Side-chain swaps in a minibinder for a Bro-N domain-containing protein

The target is a Bro-N domain-containing protein from Geobacter metallireducens, possibly a single domain of it.

Target sequence: MSKRLSKDIAGKHVSPFEQIKRTNDAGSEFWSSRDFAQILDYADYRNFEQVVTKARTACFNSGQRIDDHFVDVTEMVDLGSGAKRQVKSVFLSRYACYLIVQNADPSKEIVALGQTYCRLPTA

Starting binder sequence: MSEKEKEALKFIKSLGEILAKNGKGGEKARKEAIEKLEEIIKDPELKKFVEENKGRIEILRWILEPQ

This is the structural model for those sequences.
């Protein structure tokens, strides 16, 4: 039952990026690094963490405050049995997501997968 | 790298300043950036650059598009 809202959105051409957007109580938008890694098809989140680290360095070098764009958090994820587990995650601004894309290795799947992922259903 | 490819790369790097803006204030600027990105995608002199960067460009379109 995880796909039922897609019909209401499909006529508006909502990107996978906008589909995973979250909004806090102040109206600020943000993205979870766990969700962003999935839409970029990182099978191993640890590989994505390396890209996030590069993006933090780029953020600092650009003169932006890292804490405005990258917030380390703990998220609860379901294990499929009803049990939950805490995992480390990062809440990302739109700018942080841009920096991640710019600092990903261009020889990696992120460059090739953007088109392919638009065709595949979200698992 | 050709001069047009250097200009396209410079434009893509300039998107950081636009994307550092908050929500509503950035939405207009993102629409304008999308228009220029589409010009890059259509330019026959940039065809190789676009093909080599296709995944990145598509994800940048996602990040730039307002809802």
């Amino acid at each position: 039952m995880s796909k039922r809202l897609s019909k209401d959105i499909a006529g508006k051409h909502v990107s996978p990026f906008e589909q995973i957007k979250r909004t806090n109580d102040a109206g600020s938008e943000f993205w979870s690094s766990r969700d962003f890694a999935q839409i970029l098809d990182y099978a191993d989140y640890r590989n994505f963490e390396q890209v996030v680290t590069k993006a933090r360095t780029a953020c600092f070098n650009s003169g932006q405050r890292i804490d405005d764009h990258f917030v380390d958090v703990t998220e609860m994820v379901d294990l499929g049995s009803g049990a939950k587990r805490q995992v480390k995650s990062v809440f990302l601004s739109r700018y942080a997501c841009y920096l991640i894309v710019q600092n990903a290795d261009p020889s990696k799947e992120i460059v090739a997968l953007g088109q392919t992922y638009c065709r595949l259903p979200t698992a | 790298m050709s001069e047009k490819e250097k200009e396209a790369l410079k434009f893509i790097k300039s998107l950081g300043e636009i994307l550092a803006k908050n929500g509503k204030g950035g939405e207009k600027a993102r629409k304008e950036a999308i228009e220029k990105l589409e010009e890059i995608i259509k330019d026959p002199e940039l065809k190789k650059f676009v093909e080599e960067n296709k995944g990145r460009i598509e994800i940048l379109r996602w990040i730039l598009e307002p809802q």

All structures and effects here come from comparing predicted complexes, and none is measured.

1. What happens when the binder's arginine 30 is swapped to methionine and its arginine 56 to asparagine? In the parent sequence, for now the starting design, Arg30 lies against the target's like-charged Arg94. Arg56 rests on the target's Val101 and hydrogen-bonds to the backbone of Val101 and Ala104. The mutant is strongly disfavored by the calculation and is dropped. It has no reliable placement on the target. Asparagine may be too short to make those bonds, but either swap could be responsible.

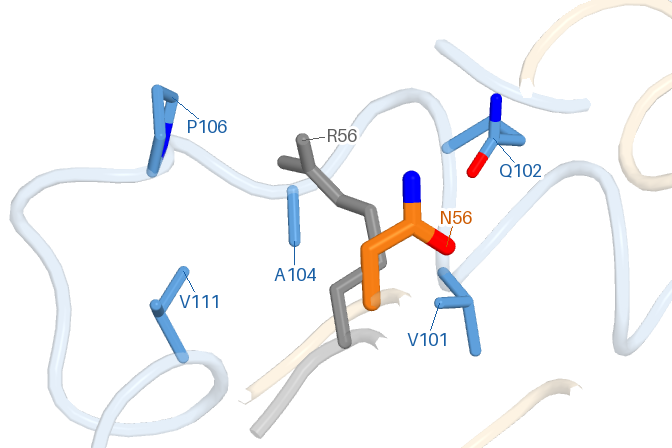
Arginine 56 to asparagine, overlaid on the parent's pose near the target's Val101, Gln102 and Ala104, with the old side chain gray, the new one orange and target residues blue. Each close-up shows one of several predicted models, with close polar atoms joined by dashes; only those that persist from model to model count as bonds in the text.

2. How does glycine 16 to valine fare in the binder's first helix? The glycine only grazes the target's Tyr95 and Tyr98. By the model, this mutant is far less likely to bind, so the parent sequence stays. No dependable pose emerges. The helix probably passes so close to the tyrosines that a branched side chain has no room.

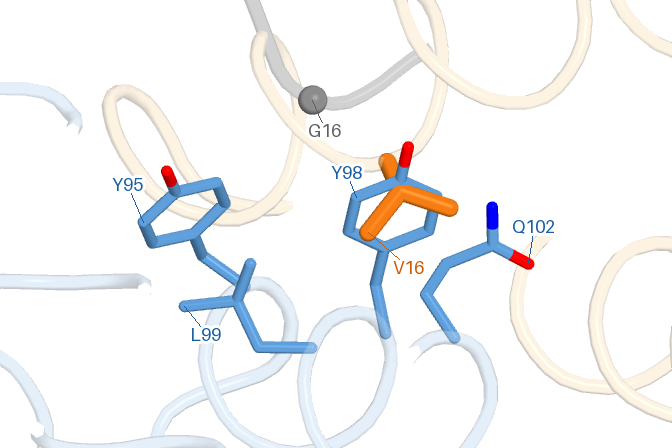
Glycine 16 to valine, overlaid on the parent's pose near the target's Tyr95 and Tyr98.

3. What does the binder's arginine 30 to glutamine do on its own? The arginine, in the second helix, touches the target's Arg94, positive charge beside positive charge. The swap is computed to be highly unfavorable and is not kept. The binder's position becomes uncertain. Charge alone would suggest a benefit, so the contacts do not explain this well. Arg30 may supply useful packing or support the binder's own fold.

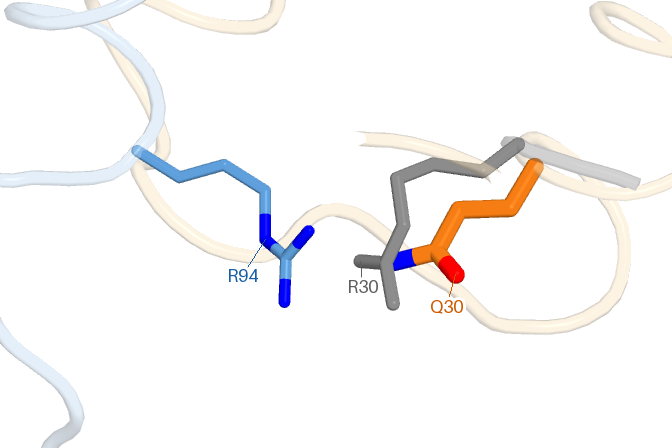
Arginine 30 to glutamine, overlaid on the parent's pose beside the target's Arg94.

4. What follows from swapping the binder's isoleucine 12 to leucine, arginine 56 to phenylalanine and proline 66 to asparagine? Ile12 makes a backbone hydrogen bond with the target's Tyr98, Arg56 bonds to the target's backbone, and Pro66 has no lasting contact. The calculation strongly disfavors the trio, and the parent sequence stands. The model cannot place this mutant with confidence. Phenylalanine cannot donate arginine's hydrogen bonds, which is one possible cause among the three swaps.

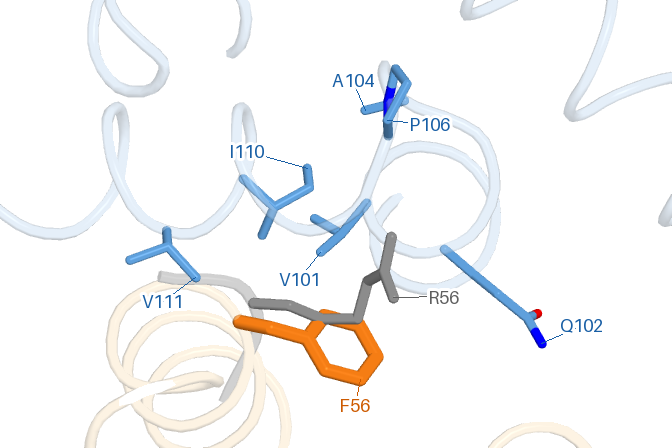
Arginine 56 to phenylalanine, near the target's Val101, Ala104 and Ile110.

5. How does the binder respond to isoleucine 12 to valine with glutamine 67 to phenylalanine? Ile12 bonds through its backbone to the target's Tyr98, while the terminal Gln67 brushes the target's Glu18. The mutant is much less likely to bind, by the model, and is set aside. Val12 keeps the bond, Phe67 only skims the target's Lys12 and His13, and the binder shifts, with Arg56 no longer resting against the target's Val101. The new ring seems to gain little, though neither swap is tested alone.

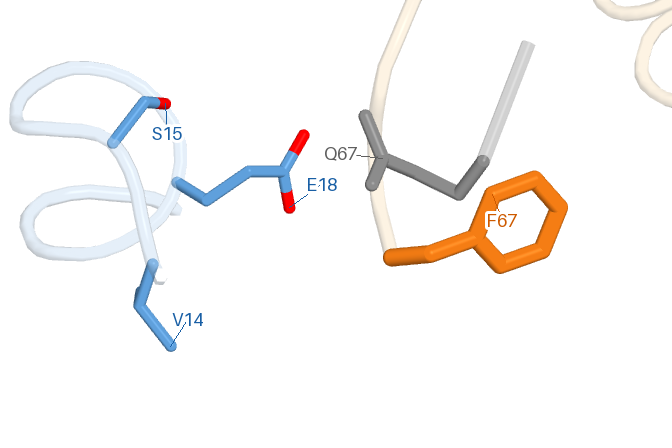
Glutamine 67 to phenylalanine, near the target's Val14, Ser15 and Glu18.

6. What if the binder takes leucine 19 to phenylalanine, arginine 30 to glutamine and glutamate 65 to glutamine? Leu19 nestles against the target's Arg94, Tyr95 and Tyr98. Arg30 also meets Arg94, and Glu65 lightly touches the target's Glu18 and Arg94. This combination is computed to be very unfavorable and goes no further. It lacks a trustworthy pose. Gln30 alone already has that effect, so little can be inferred about the other swaps.

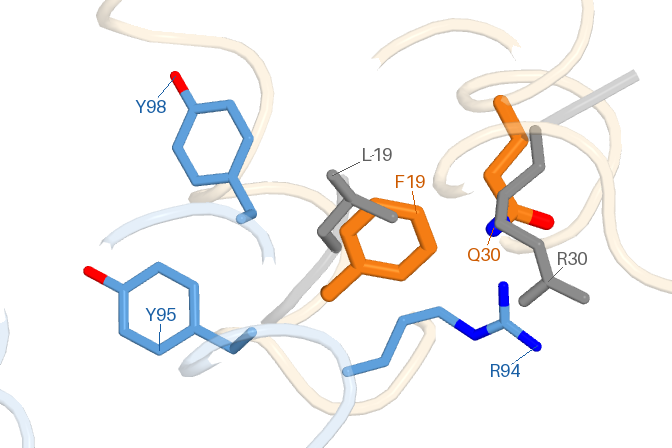
Leucine 19 to phenylalanine and arginine 30 to glutamine, near the target's Arg94, Tyr95 and Tyr98.

7. What comes of asparagine 53 to lysine and arginine 56 to glycine in the binder's third helix? Asn53 has no steady partner on the target, whereas Arg56 engages the target's Val101 and Ala104. The pair is heavily disfavored by the calculation, leaving the parent sequence unchanged. Again the placement is unreliable. Glycine gives up the side-chain contacts and tends to loosen a helix, although Lys53 may contribute too.

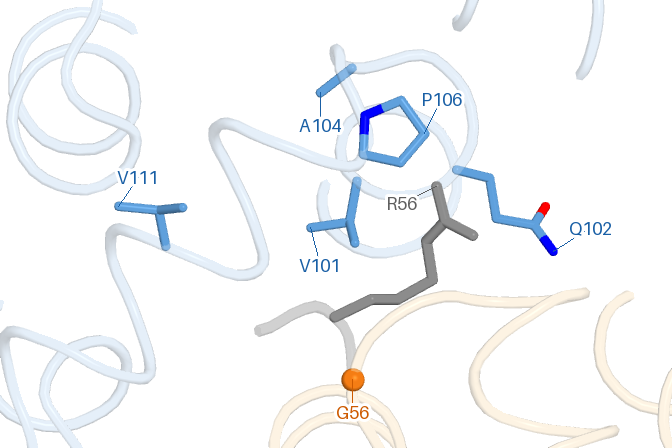
Arginine 56 to glycine, near the target's Val101, Gln102 and Ala104.

8. What is the effect of the binder's tryptophan 62 to leucine? The tryptophan spreads across the target's Ser15, Pro16, Phe17 and Ile39. By the model the mutant is less likely to bind, and Trp62 is retained. Leucine keeps Pro16 and picks up the target's Tyr117, but loses the rest. This largely nonpolar patch appears to suit a broad ring better than a smaller aliphatic group.

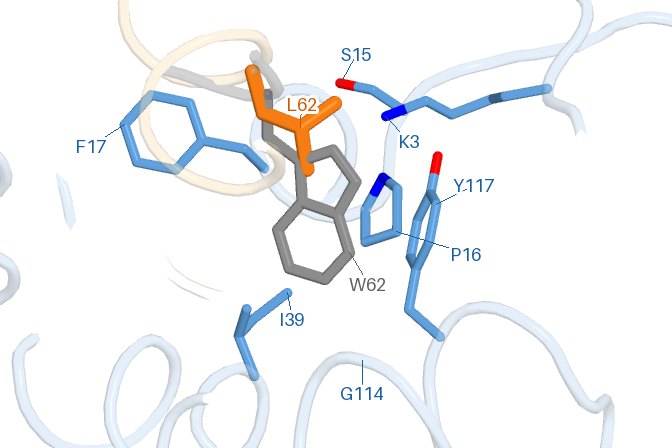
Tryptophan 62 to leucine, with the target's Ser15, Pro16, Phe17, Ile39 and Tyr117.

9. How does alanine 20 to leucine fare in the binder's first helix? The alanine sits against the target's Gln64 and Tyr95. The swap is favored by the calculation, and this mutant becomes the parent sequence. Leu20 has the same partners and probably fills the space beside the tyrosine ring more fully. Elsewhere, the binder's Ile12 gains a backbone hydrogen bond with the target's Gln102, and Trp62 reaches the target's Leu113.

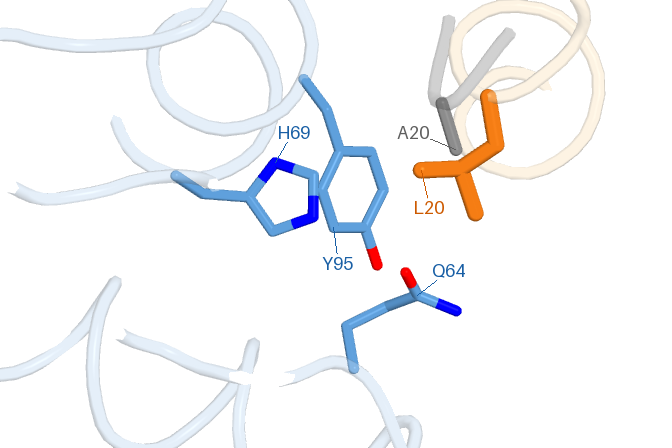
Alanine 20 to leucine, beside the target's Gln64, His69 and Tyr95.

10. What about the binder's leucine 20 to tryptophan? The leucine lies against the target's Gln64 and Tyr95. This swap is computed to be strongly unfavorable, so Leu20 stays. The model finds no convincing way to seat the binder. A space that accepts leucine is probably too small for a rigid double ring.

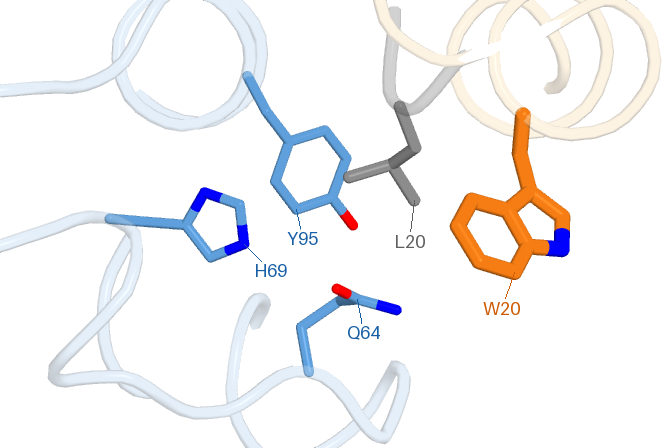
Leucine 20 to tryptophan, overlaid on the parent's pose near the target's Gln64, His69 and Tyr95.

11. What happens with leucine 20 to isoleucine, leucine 60 to methionine and glutamate 65 to arginine in the binder? On the target, Leu20 meets Gln64 and Tyr95, Leu60 meets Tyr98 and Val101, and Glu65 grazes Ser15, Glu18 and Arg94. The mutant is far less likely to bind, by the model, and is discarded. Ile20 keeps its partners, Met60 loses Val101, and Arg65 just brushes Arg94. The binder's Ile12 loses its bond to the target's Gln102, though Arg56 regains its bonds to the target's backbone. Poorer packing and added positive charge near Arg94 are plausible causes that cannot be separated.

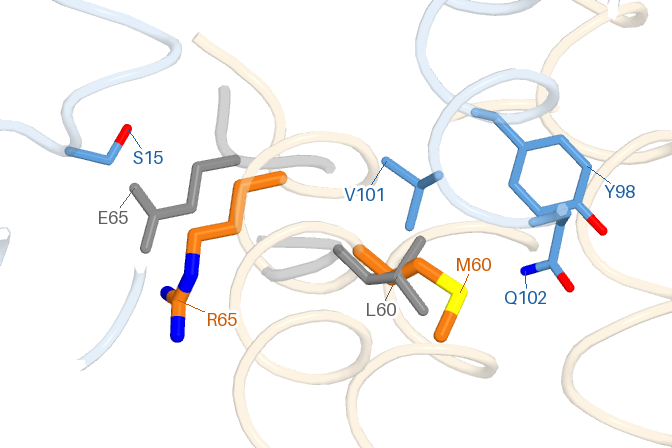
Leucine 60 to methionine and glutamate 65 to arginine, with the target's Ser15, Tyr98 and Val101.

12. How does the binder's leucine 20 to methionine compare? Leu20 again starts against the target's Gln64 and Tyr95. The calculation disfavors the mutant, and the parent sequence holds. Met20 keeps both contacts and extends to the target's His69. The binder's Gly16 gains a backbone hydrogen bond with the target's Tyr98, while Trp62 loses the target's Leu113. Leucine's compact shape may fit better than a flexible chain, even one that reaches farther.

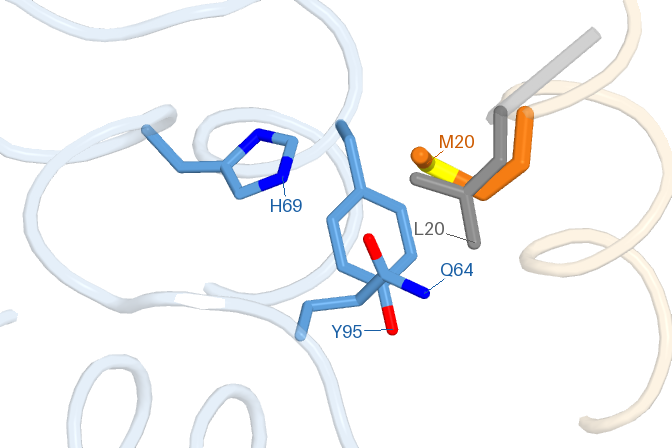
Leucine 20 to methionine, beside the target's Gln64, His69 and Tyr95.

13. What results from the binder's leucine 19 to valine with leucine 60 to phenylalanine? Leu19 now contacts the target's Arg94 and Tyr98, and Leu60 its Tyr98 and Val101. By the model, the mutant is about as likely to bind as the parent sequence, which is kept. Val19 trades Tyr98 for Tyr95, and Phe60 adds the target's Gln102. The binder's Arg56 gains a bond to the Val101 backbone, but Ile12, Ile59 and Trp62 lose the target's Gln102, Ile110 and Leu113, respectively. Both sites may tolerate other hydrophobic shapes, or the two effects may cancel.

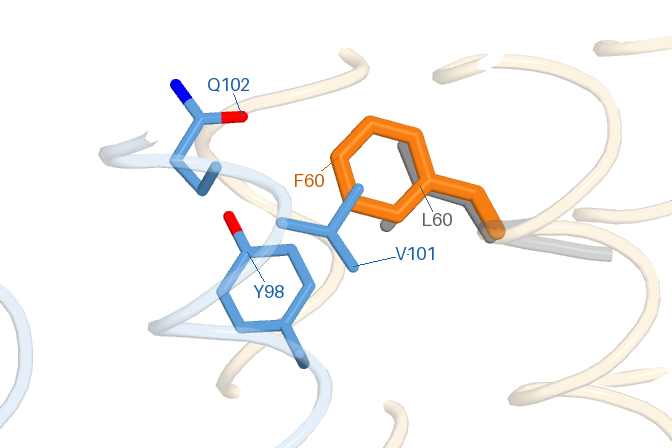
Leucine 60 to phenylalanine, near the target's Tyr98, Val101 and Gln102.

14. What do leucine 15 to isoleucine and glycine 55 to lysine do to the binder? Leu15 leans on the target's Tyr98, and Gly55 makes only glancing contact with the target's Ile110 and Val111. The pair is computed to be favorable and is carried forward as the parent sequence. Ile15 keeps Tyr98, while Lys55 lies along the target's Leu40 and forms a salt bridge with its Asp41. The binder shifts, so that Ile59 trades the target's Ile110 for Phe36 and Trp62 leaves Leu113. Lysine's long stem and positive tip suit a nonpolar residue next to an acid, but Ile15 may share the credit.

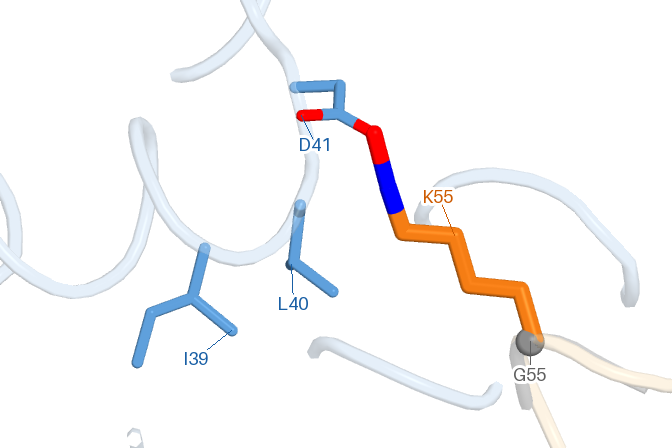
Glycine 55 to lysine, with the old binder overlaid on the new pose, near the target's Ile39, Leu40 and Asp41.

15. How does the binder fare with glycine 16 to proline and asparagine 53 to leucine? Gly16 skims the target's Tyr95 and Tyr98, and Asn53 its Ile110 and Leu113. The calculation strongly disfavors this mutant, and neither swap is kept. No well-defined pose remains. Proline disrupts helices and, like valine, adds bulk where space seems scarce, so it is the likelier cause, though Leu53 is not cleared.

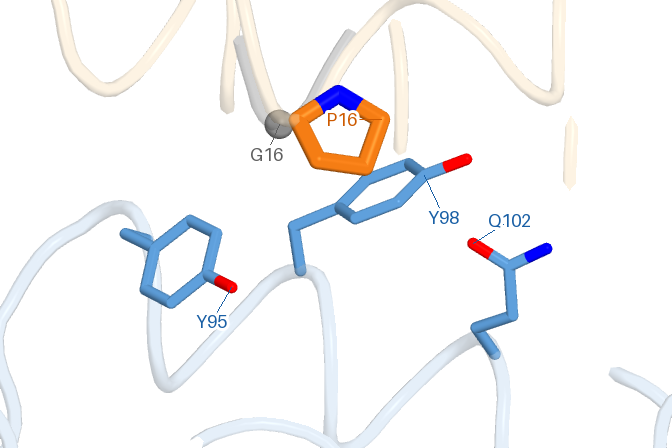
Glycine 16 to proline, near the target's Tyr95, Tyr98 and Gln102.

16. What follows from the binder's lysine 36 to arginine, arginine 56 to lysine and proline 66 to serine? Lys36 and Pro66 have no stable target contact, and Arg56 now rests on the target's Ile110. The mutant is more likely to bind, by the model, and becomes the parent sequence. Arg36 still has no partner, and Lys56 only brushes the target's Val101 and Gln102. Ser66 sits against the target's Phe17, hydrogen-bonds to Glu18 and makes a backbone bond with Arg94. The binder's Lys55 also gains a bond to the target's Leu40 backbone, and Gln67 a backbone bond with Glu18. Serine may free the tail to settle onto this polar edge, but it is not tested alone.

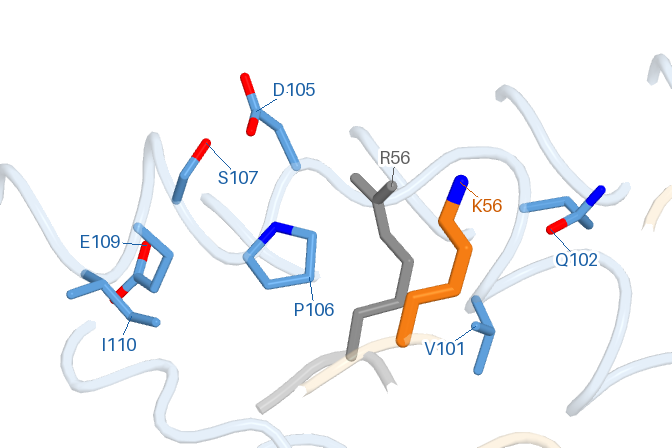
Arginine 56 to lysine, near the target's Val101, Gln102 and Ile110.

17. What if the binder's lysine 56 returns to arginine? The lysine has only light contact with the target's Val101 and Gln102. The swap is computed to be roughly neutral, and Lys56 stays. Arginine lies against the target's Val101 and Ile110 and hydrogen-bonds to Gln102, yet these extra contacts bring no clear benefit. Either long, positive side chain seems to serve, which suggests that the previous gain comes from the other swaps.

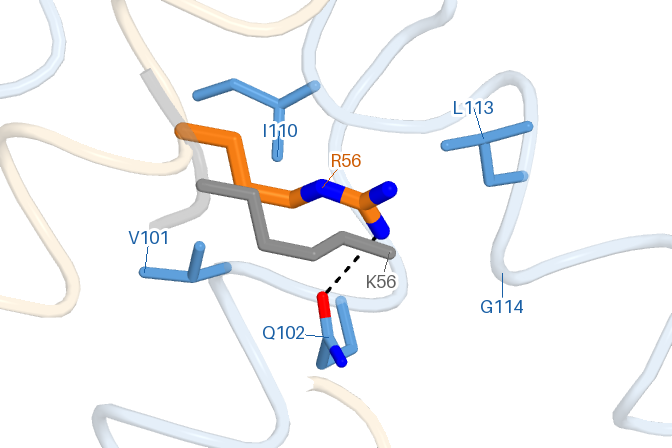
Lysine 56 to arginine, near the target's Val101, Gln102 and Ile110.

18. What comes of isoleucine 12 to methionine, leucine 20 to glutamine and arginine 30 to serine in the binder? On the target, Ile12 has its backbone bond with Tyr98, Leu20 touches Gln64 and Tyr95, and Arg30 sits near Arg94. This mutant is strongly disfavored by the calculation and is dropped. Met12 bonds to the target's Gln102 instead, Gln20 hydrogen-bonds to Gln64 and Tyr95 while still lying against the ring, and Ser30 has no steady contact. The binder's Ser66 gains a bond to Arg94, but Lys55 and Gln67 lose their hydrogen bonds to the target's Leu40 and Glu18. Polar bonds may be a poor trade for leucine's packing, though losing Arg30 could be enough by itself.

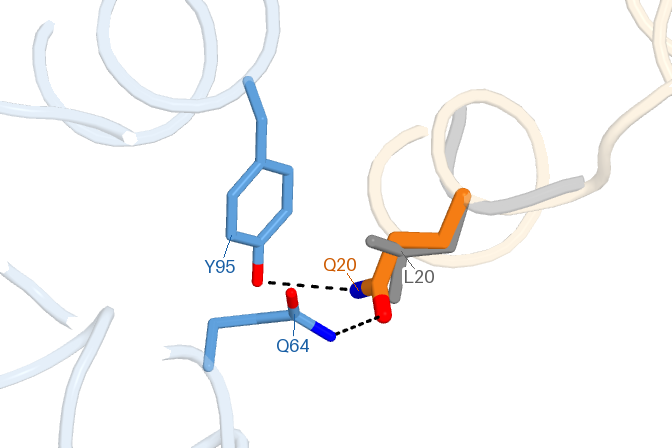
Leucine 20 to glutamine, with the old binder overlaid on the new pose, beside the target's Gln64 and Tyr95.

19. What does serine 14 to alanine do in the binder's first helix? The serine has no lasting contact with the target. The calculation finds essentially no change, so the parent sequence is kept. Ala14 has no partner either, and the binder's Lys55 loses its hydrogen bond to the target's Leu40 backbone without evident cost. Position 14 probably lies too far from the target for so small a swap to matter.

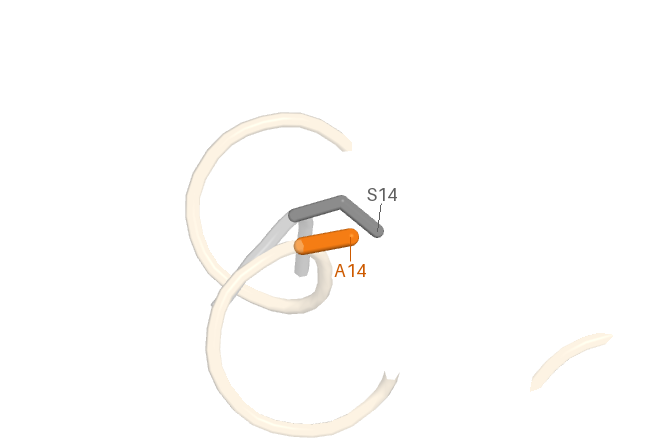
Serine 14 to alanine, with no target residue close enough to be drawn.

The best design overall is mutant 16, which carries Ile15, Leu20, Arg36, Lys55, Lys56 and Ser66. Its interface is confidently predicted, and by the model it is far more likely to bind than the starting design.

Final binder sequence: MSEKEKEALKFIKSIGEILLKNGKGGEKARKEAIERLEEIIKDPELKKFVEENKKKIEILRWILESQ

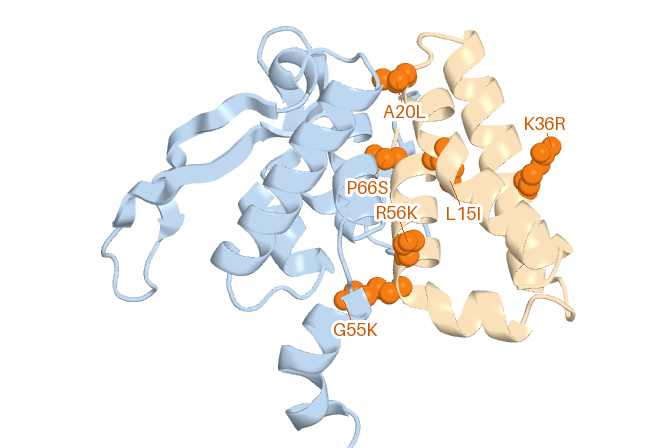
The whole final complex, with the target pale blue, the binder pale orange and the side chains that differ from the start as orange spheres.

The predictions favor close hydrophobic packing on the target helix bearing Arg94, Tyr95, Tyr98 and Val101. The binder's Ile15, Leu19, Ile59, Leu60 and Ile63 supply it, with backbone bonds from Ile12 and Lys13 to Tyr98 and from Ile63 to Arg94. Fit appears decisive at two binder positions: 16 does best as glycine, and 20 as leucine rather than alanine, methionine or tryptophan. The patch around the target's Pro16, Phe17 and Ile39 prefers the broad ring of Trp62 to leucine.

At the rim, the predictions favor designs with a lysine at binder position 55, reaching the target's Asp41, and a serine at 66, bonding to its Glu18, although each arrives with other swaps. Binder position 56 accepts lysine or arginine alike. The calculations argue against bulk at 16, a large ring at 20, a smaller side chain at 62, and replacing Arg30 merely because it sits near a like charge.